# A nanobody against a WhiB family regulator from Kocuria

The target is a WhiB family transcriptional regulator from Kocuria, one of a group of small proteins characteristic of actinobacteria. Its site is mostly helical, mixing aliphatic and aromatic side chains with arginines and glutamines. The binder is a nanobody of 117 residues, numbered sequentially along its chain, as is the target.

Target sequence: MTTATKTLPGMTAEQEHEHAALLGRIEEQREQVPCVDGPNAGDWVTDEKHTQATAARACRACPLLVPCRAYAIRHAETGGVWGGLLPTQITAQARHYRAALDEDRRP

Starting nanobody: QVQLAESGGGLVQPGGSLRLSCSASGGITDFYYEGWYRQAPGKQRELVASIDTLDGPETNYADSVKGRFTISRDNVEKRVYLEMNNLKPEDTAVYYCNAVYLVYEYWGQGTQVTVSS

In silico complex, binder last:
């Protein structure tokens, strides 16, 4: 269990704010969020590929799928399964997102 | 600009059927999450049905509509449908199309469905 802090290593203030907001929403709906409700929470943070796939399937029932997936893509969060995505899928989607941002920032 | 447009709403008697359609205009056609939400007067917007296709198609339904509503996607025309059968007065709401690409979430303006005798 991670105790909330003001700043985590490697995170911007904006990322920390989004992370805290997501955690708040999870706590409001904890019983419906599979990664925190039940005995298998470790399956979301393992690097075991088969177990990650099982966790990703469970996310499909989560009411916070969309915001969780968006958080992971926006910040390239690959420390486990997020929003039904495997770390490799998050990496790929984050790359697409960063490319889209770079095109928008060009004069 | 991506814009979503709903159609197919209207007035129908209890037990009737409607088919809602959602289309997208603009540059994005590869949404990996698409859904229908509804909002009745005085209530919060709630999920009705969704399709997540990022890792193969998977549908999800609110318990209140299971067995009566079917979400589907036409990948050629890039349209999402909600077939609503055996409609009940409690299904009366504004129905919104929702789609997600990367971190971007898009919404339509909504279409009214009214179920009344």
């Amino acid at each position: 269990m991670t105790t909330a802090t003001k700043t985590l290593p490697g995170m911007t203030a904006e990322q920390e704010h989004e992370h805290a907001a997501l955690l708040g929403r999870i706590e409001e709906q904890r019983e419906q969020v599979p990664c925190v409700d039940g005995p298998n929470a470790g399956d979301w943070v393992t690097d075991e590929k088969h177990t990650q796939a099982t966790a990703a399937r469970a996310c499909r029932a989560c009411p916070l799928l969309v915001p969780c997936r968006a958080y992971a893509i926006r910040h390239a969060e690959t420390g486990g399964v997020w929003g039904g995505l495997l770390p490799t899928q998050i990496t790929a989607q984050a790359r697409h997102y960063r490319a889209a941002l770079d095109e928008d920032r060009r004069p | 600009q991506v814009q979503l447009a709903e159609s197919g709403g209207g007035l129908v008697q209890p037990g009737g059927s409607l088919r809602l359609s959602c289309s997208a205009s603009g540059g994005i056609t590869d949404f990996y999450y698409e859904g229908w939400y509804r909002q009745a007067p005085g209530k919060q917007r709630e999920l009705v049905a969704s399709i997540d296709t990022l890792d193969g198609p998977e549908t999800n339904y609110a318990d209140s509509v299971k067995g009566r509503f079917t979400i589907s996607r036409d990948n050629v025309e890039k349209r999402v449908y909600l077939e609503m059968n055996n409609l009940k007065p409690e299904d009366t709401a504004v129905y919104y199309c929702n789609a997600v690409y990367l971190v971007y979430e898009y919404w339509g303006q909504g279409t009214q469905v009214t179920v009344s005798s």

All the structures and binding effects described here are computed, and however plausible, none has been measured.

In the starting model, the binder's CDR1 places Y32 against target R69 and Y33 against L65 and V66. In CDR2, D52 forms a salt bridge with target R69, while L54 rests on L85 and E58 on R60. CDR3 supplies V100, L102, V103 and Y104, which together cover target V66, A70, I73, R74, H96 and Y97. Each step alters the working design, the best so far, and is judged against it.

Step 1. The binder's CDR2 substitutions D52->W/L54->Y are predicted to be damaging. Beforehand, D52 pairs with target R69 and L54 lies against target L85; afterwards, the nanobody cannot be placed reliably. Removing a charge partner while adding two bulky rings could account for this, though the step does not separate the substitutions.

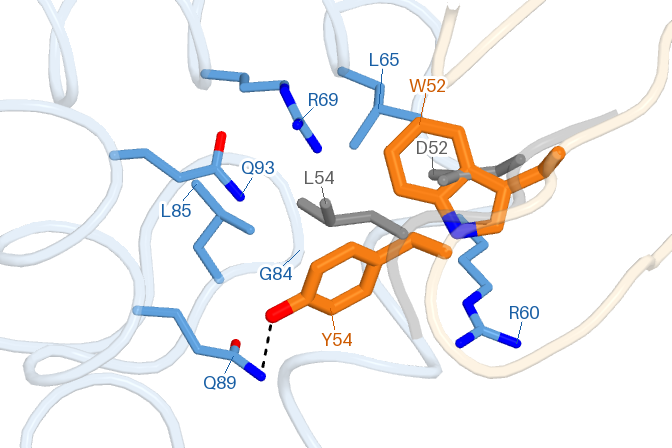
D52->W/L54->Y near target R60, R69 and L85, with old side chains in gray, new ones in orange and target residues in blue. These views use one predicted model apiece and draw its polar contacts as dashes; the text follows the consensus of the predictions, so the two can differ.

Step 2. V103->I, in CDR3, is predicted to be tolerated, with little change either way. Isoleucine meets the same target residues as valine: A70, I73, R74 and Y97. Both side chains are nonpolar and branched at the beta carbon, and the patch apparently accepts the extra carbon without rewarding it. The working design keeps valine.

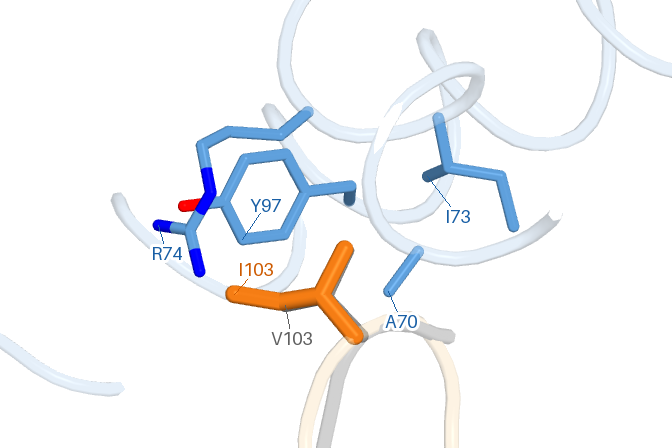
V103->I beside target A70, I73, R74 and Y97.

Step 3. S50->N, in CDR2, is predicted to be neutral. Neither the serine nor the longer asparagine holds a lasting contact with the target. Elsewhere, binder L102 reaches target Q93 and binder Y104 reaches target P107, but these additions bring no clear gain, and the substitution is set aside.

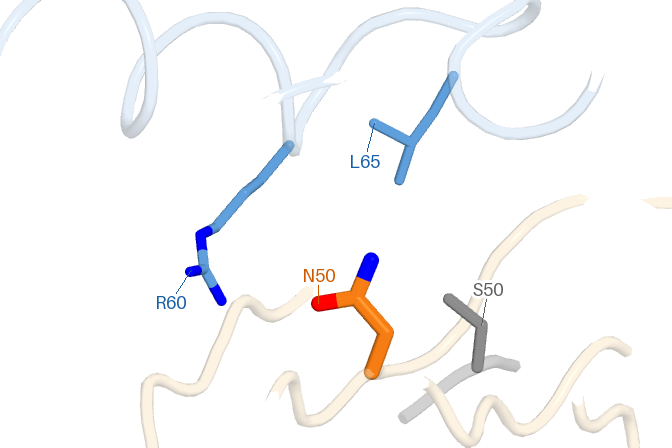
S50->N with target R60 and L65.

Step 4. With L102->R/V103->L in CDR3, the nanobody is expected to be a much weaker binder. The original leucine lies against target H96 and Y97, and the valine against A70, I73, R74 and Y97. The variant has no dependable bound arrangement. Either the new charge at 102 or the altered branching at 103 might disturb this largely nonpolar fit.

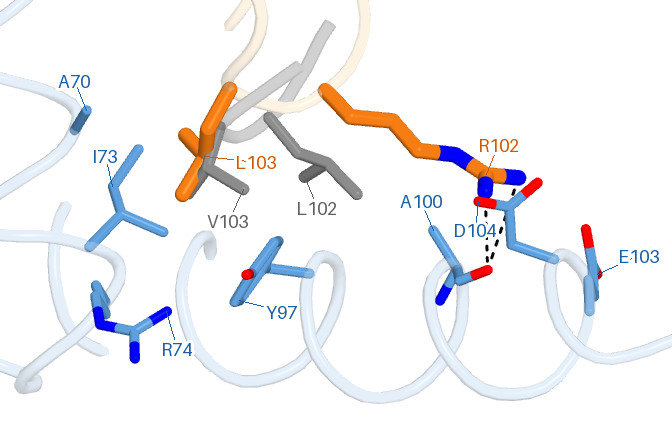
L102->R/V103->L among target A70, I73, R74 and Y97.

Step 5. L102->R alone is predicted to be highly deleterious. The leucine's contact with target H96 and Y97 gives way to an uncertain placement of the whole binder. A long, charged side chain seems a poor replacement for compact hydrocarbon against these rings. Arginine is enough to explain step 4, so the effect of leucine at 103 remains unknown.

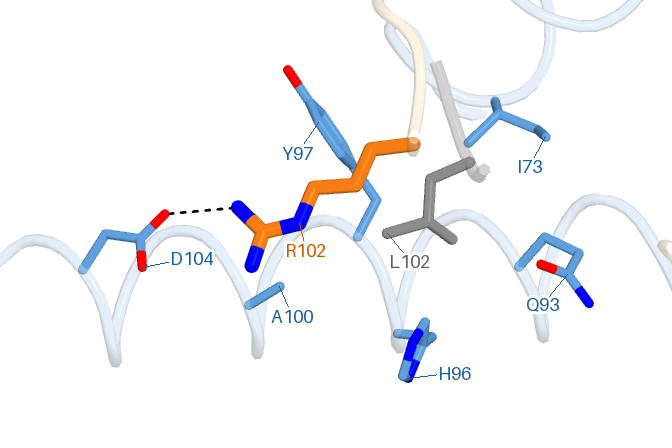
L102->R near target Q93, H96 and Y97.

Step 6. E105->L, also in CDR3, is predicted to be very harmful. The glutamate only grazes target V66, yet with leucine there the complex no longer settles into a credible geometry. So slight a contact does not explain the loss. The acid may matter for the loop's conformation or for attraction to an arginine-rich surface.

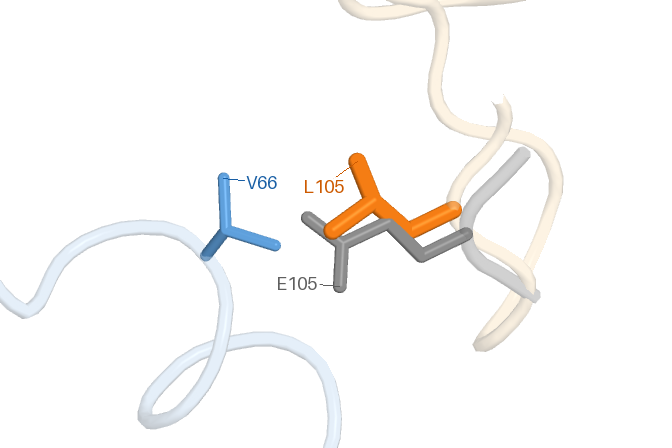
E105->L beside target V66.

Step 7. V103->E is predicted to be severely damaging. The binder's valine nestles among target A70, I73, R74 and Y97, whereas the glutamate variant finds no convincing way to dock. Although R74 might look like a charge partner, a carboxylate here would probably have to shed water against mostly nonpolar neighbors.

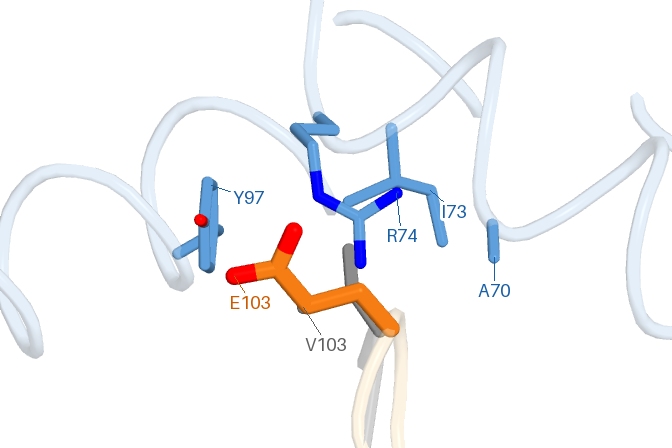
V103->E, laid onto the earlier design's pose, with target A70, I73, R74 and Y97.

Step 8. D52->W by itself is expected to give a weaker binder. Tryptophan cannot reproduce the aspartate's salt bridge to target R69, and the variant's position on the target is unresolved. Lost charge, added bulk or both may be responsible. This substitution suffices to explain step 1, leaving tyrosine at 54 unjudged.

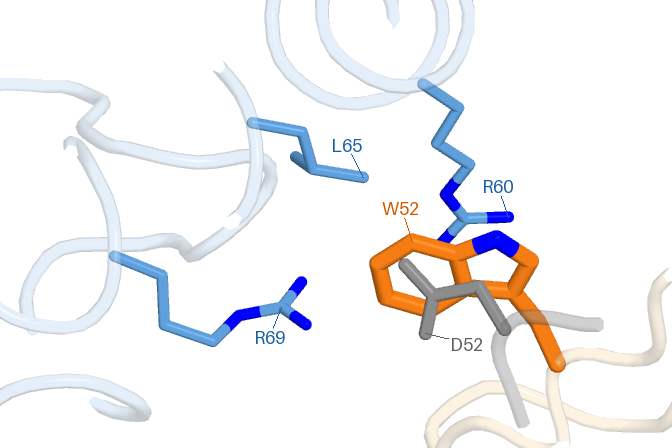
D52->W near target R60, L65 and R69.

Step 9. L54->S, in CDR2, is predicted to be advantageous. In place of the leucine's contact with target L85, serine hydrogen-bonds to R69, and its backbone bonds to Q89. Binder Y32 leaves target R69 and forms a hydrogen bond with H96, while binder L102 extends its contact to Q93. A small hydroxyl-bearing residue seems to suit this polar spot and to let the neighboring loops adjust. S54 enters the working design.

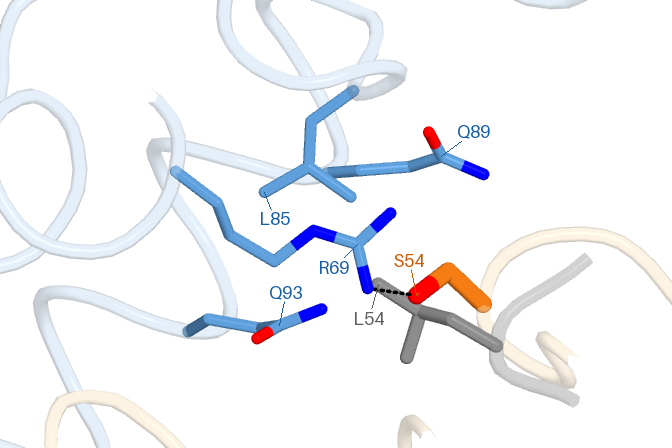
L54->S with target R69, L85, Q89 and Q93.

Step 10. L102->R, now made alongside S54, is again predicted to be very harmful. In the working design the leucine touches target Q93, H96 and Y97; with arginine, no trustworthy complex emerges. The same outcome in two backgrounds suggests a local mismatch that the change in CDR2 does not relieve.

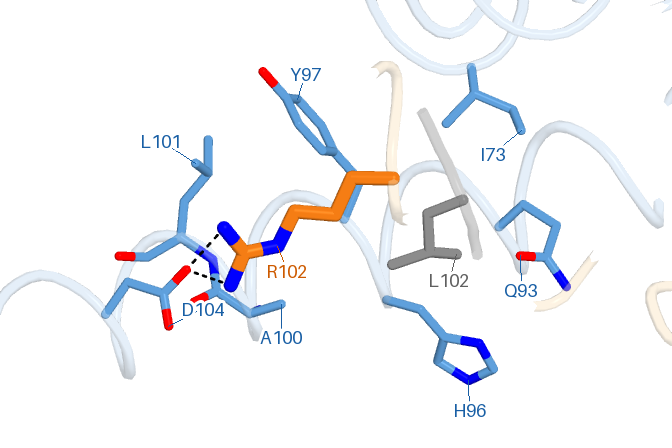
L102->R in the S54 design, near target Q93, H96 and Y97.

Step 11. L102->Y is expected to make a far weaker binder. An aromatic ring might in principle stack with target H96 or Y97, but the leucine's contacts with these residues and Q93 are replaced by no well-defined fit. Tyrosine is uncharged, so charge cannot be the only concern at this position, and size or shape probably matters too.

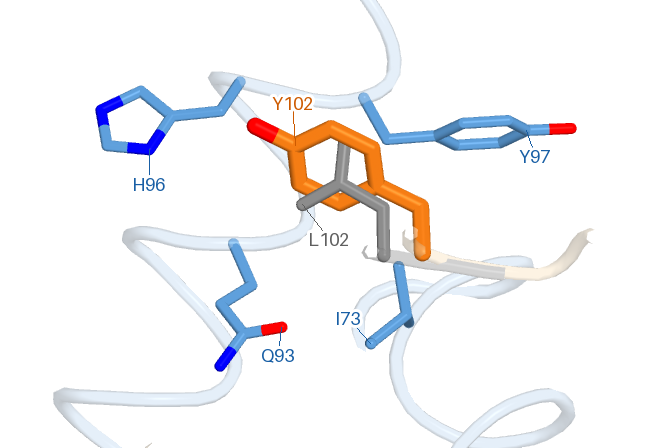
L102->Y with target I73, Q93, H96 and Y97.

Step 12. L102->M is predicted to be strongly deleterious. Methionine resembles leucine in size and hydrophobicity, yet the arrangement against target Q93, H96 and Y97 is no longer modelled with confidence. Taken with arginine and tyrosine, this suggests a need for leucine's compact, forked shape, which a flexible, unbranched chain does not supply.

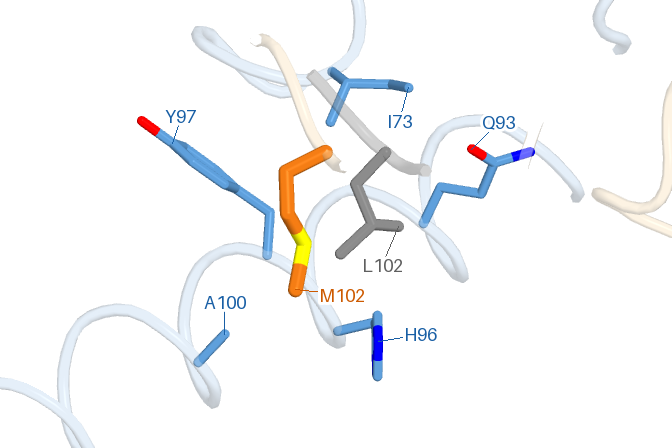
L102->M with target I73, Q93, H96 and Y97.

Step 13. D52->T/L102->G, spanning CDR2 and CDR3, is predicted to be very damaging. By now binder D52 forms salt bridges with target R60 as well as R69, and binder L102 covers Q93, H96 and Y97. The variant lacks a reliable binding mode. Threonine removes the charge and glycine removes the side chain altogether, but their shares of the loss cannot be told apart.

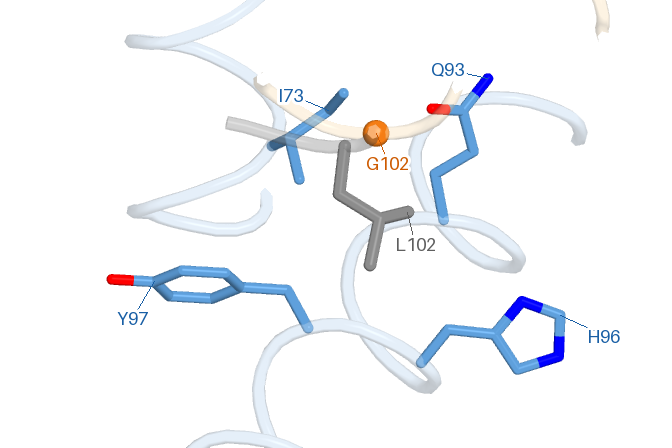
L102->G near target I73, Q93, H96 and Y97.

Step 14. S50->N/V100->A, again in CDR2 and CDR3, is predicted to be beneficial. Asparagine hydrogen-bonds to the backbone of target R60, where serine had no steady partner, and alanine keeps the valine's contact with target V66. Binder L47 and E105 come to rest on target A61 and V66 respectively, although S54 loses its backbone bond to Q89.

The smaller residue at 100 may let the surfaces close enough for the asparagine to reach. However, S50->N was neutral in a different background and V100->A is not tested alone, so the credit belongs to the pair. Both are carried forward.

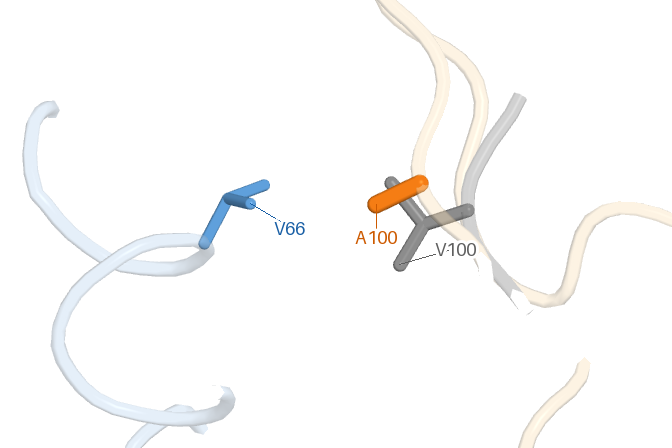
V100->A beside target V66.

Step 15. Y33->R/Y104->L, in CDR1 and CDR3, is expected to yield a much weaker binder. Before the change, Y33 covers target L65 and V66, while Y104 just brushes target Y97. After it, the binder's placement is uncertain. A charge against an aliphatic patch is a plausible cause, but the loss of the ring at 104 may also contribute.

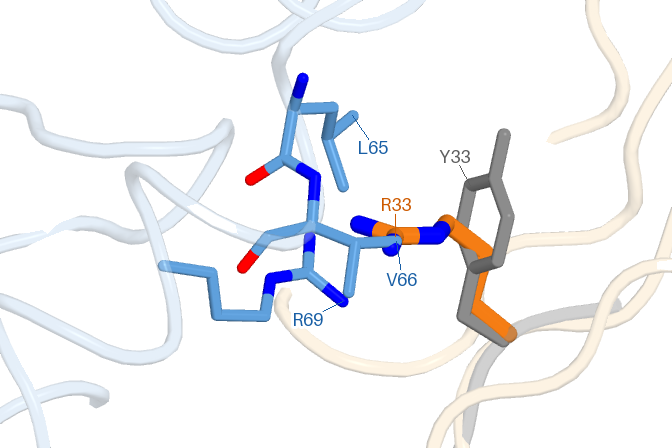
Y33->R, laid onto the earlier design's pose, with target L65, V66 and R69.

Step 16. V103->S is predicted to be highly harmful. The valine's fit against target A70, I73, R74 and Y97 is lost, with no clear alternative in its place. Serine is smaller and polar, and probably leaves the patch poorly covered. Along with the isoleucine and glutamate results, this points to a need for nonpolar bulk at 103.

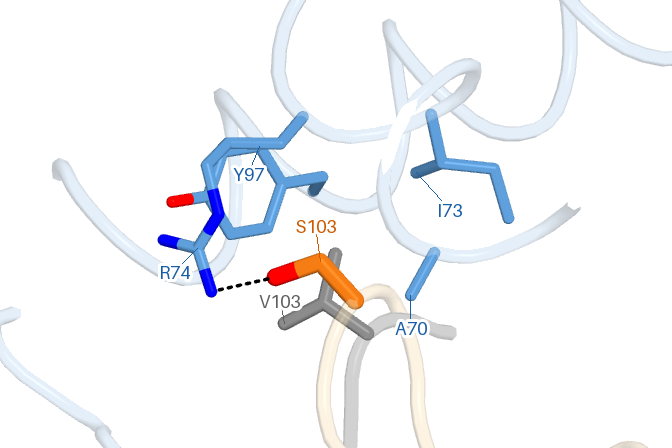
V103->S among target A70, I73, R74 and Y97.

Step 17. Y32->Q, in CDR1, is predicted to be helpful. The tyrosine lies against target Q93 and hydrogen-bonds to H96, whereas glutamine hydrogen-bonds directly to Q93. Amides can both donate and accept such bonds, which makes them natural partners. The binder's framework also gains contacts: Y37 bonds to the backbone of target P63, and L47 rests on that proline. Removing the ring may therefore help the whole nanobody sit better. The working design takes Q32.

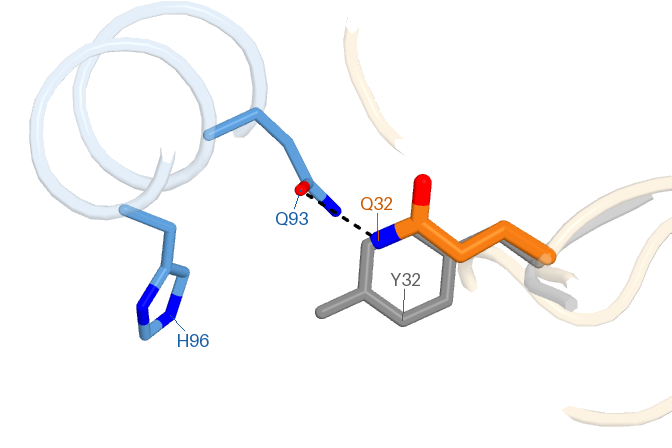
Y32->Q with target Q93 and H96.

Step 18. Y33->L/E58->M, in CDR1 and CDR2, is predicted to be deleterious. Leucine keeps the tyrosine's contact with target L65 but not with V66, and methionine lies against target R57 where glutamate lay against R60. Binder Y101 gains a contact with target H96, but the framework's Y37 and L47 come away from P63. Less coverage of the aliphatic patch and the removal of an acid near arginines could each contribute. Neither substitution is kept.

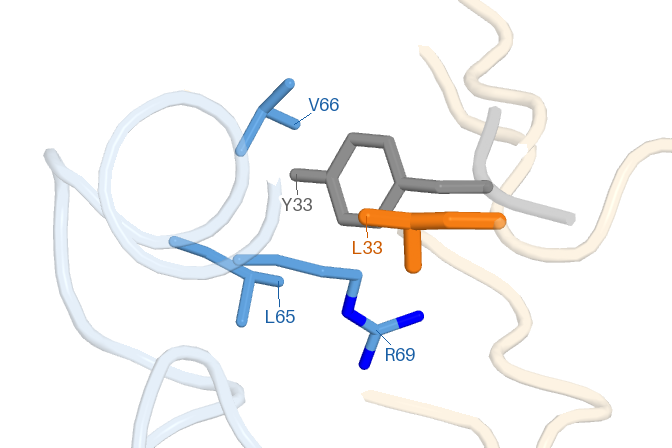
Y33->L near target L65, V66 and R69.

The best design overall is the one from step 17, carrying Y32->Q/S50->N/L54->S/V100->A. It is expected to be a much stronger binder than the starting nanobody, though its modelled interface is only moderately certain.

Final nanobody: QVQLAESGGGLVQPGGSLRLSCSASGGITDFQYEGWYRQAPGKQRELVANIDTSDGPETNYADSVKGRFTISRDNVEKRVYLEMNNLKPEDTAVYYCNAAYLVYEYWGQGTQVTVSS

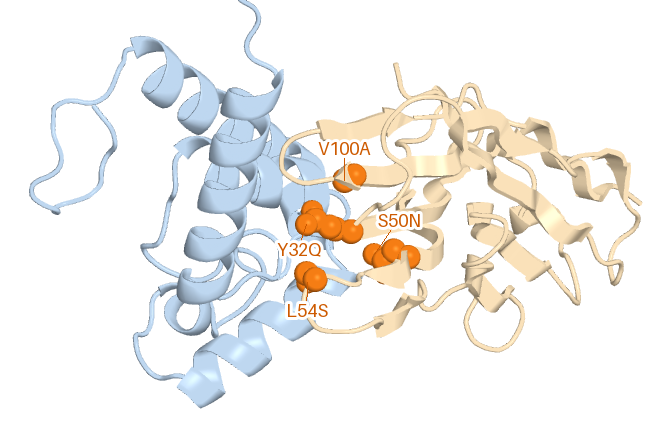
The final complex, with the target in pale blue, the binder in pale orange and the side chains that differ from the start as orange spheres.

The predictions favor a closely fitted nonpolar CDR3 against the target's helices. Leucine at binder position 102, against target H96 and Y97, is preferred to every replacement tried. Position 103 suits valine or isoleucine against target A70, I73, R74 and Y97. Binder Y33 over target L65 and V66, and Y104 beside target Y97, seem worth keeping, although each was changed only as part of a pair.

Around these contacts, the models favor small or polar side chains. Binder D52 pairs with target R60 and R69, and Q32 bonds to target Q93. Serine is preferred to leucine at 54, even though it has no steady contact in the final model. N50, bonded to the backbone of target R60, is favored together with A100 against target V66. The framework helps too, with binder Y37, L47 and N60 meeting the target between R60 and P63.

The predictions argue against arginine, tyrosine or methionine at binder position 102, glutamate or serine at 103, and tryptophan at 52. They also disfavor leucine in place of E105, which shows that a residue with little visible contact is not necessarily free to change.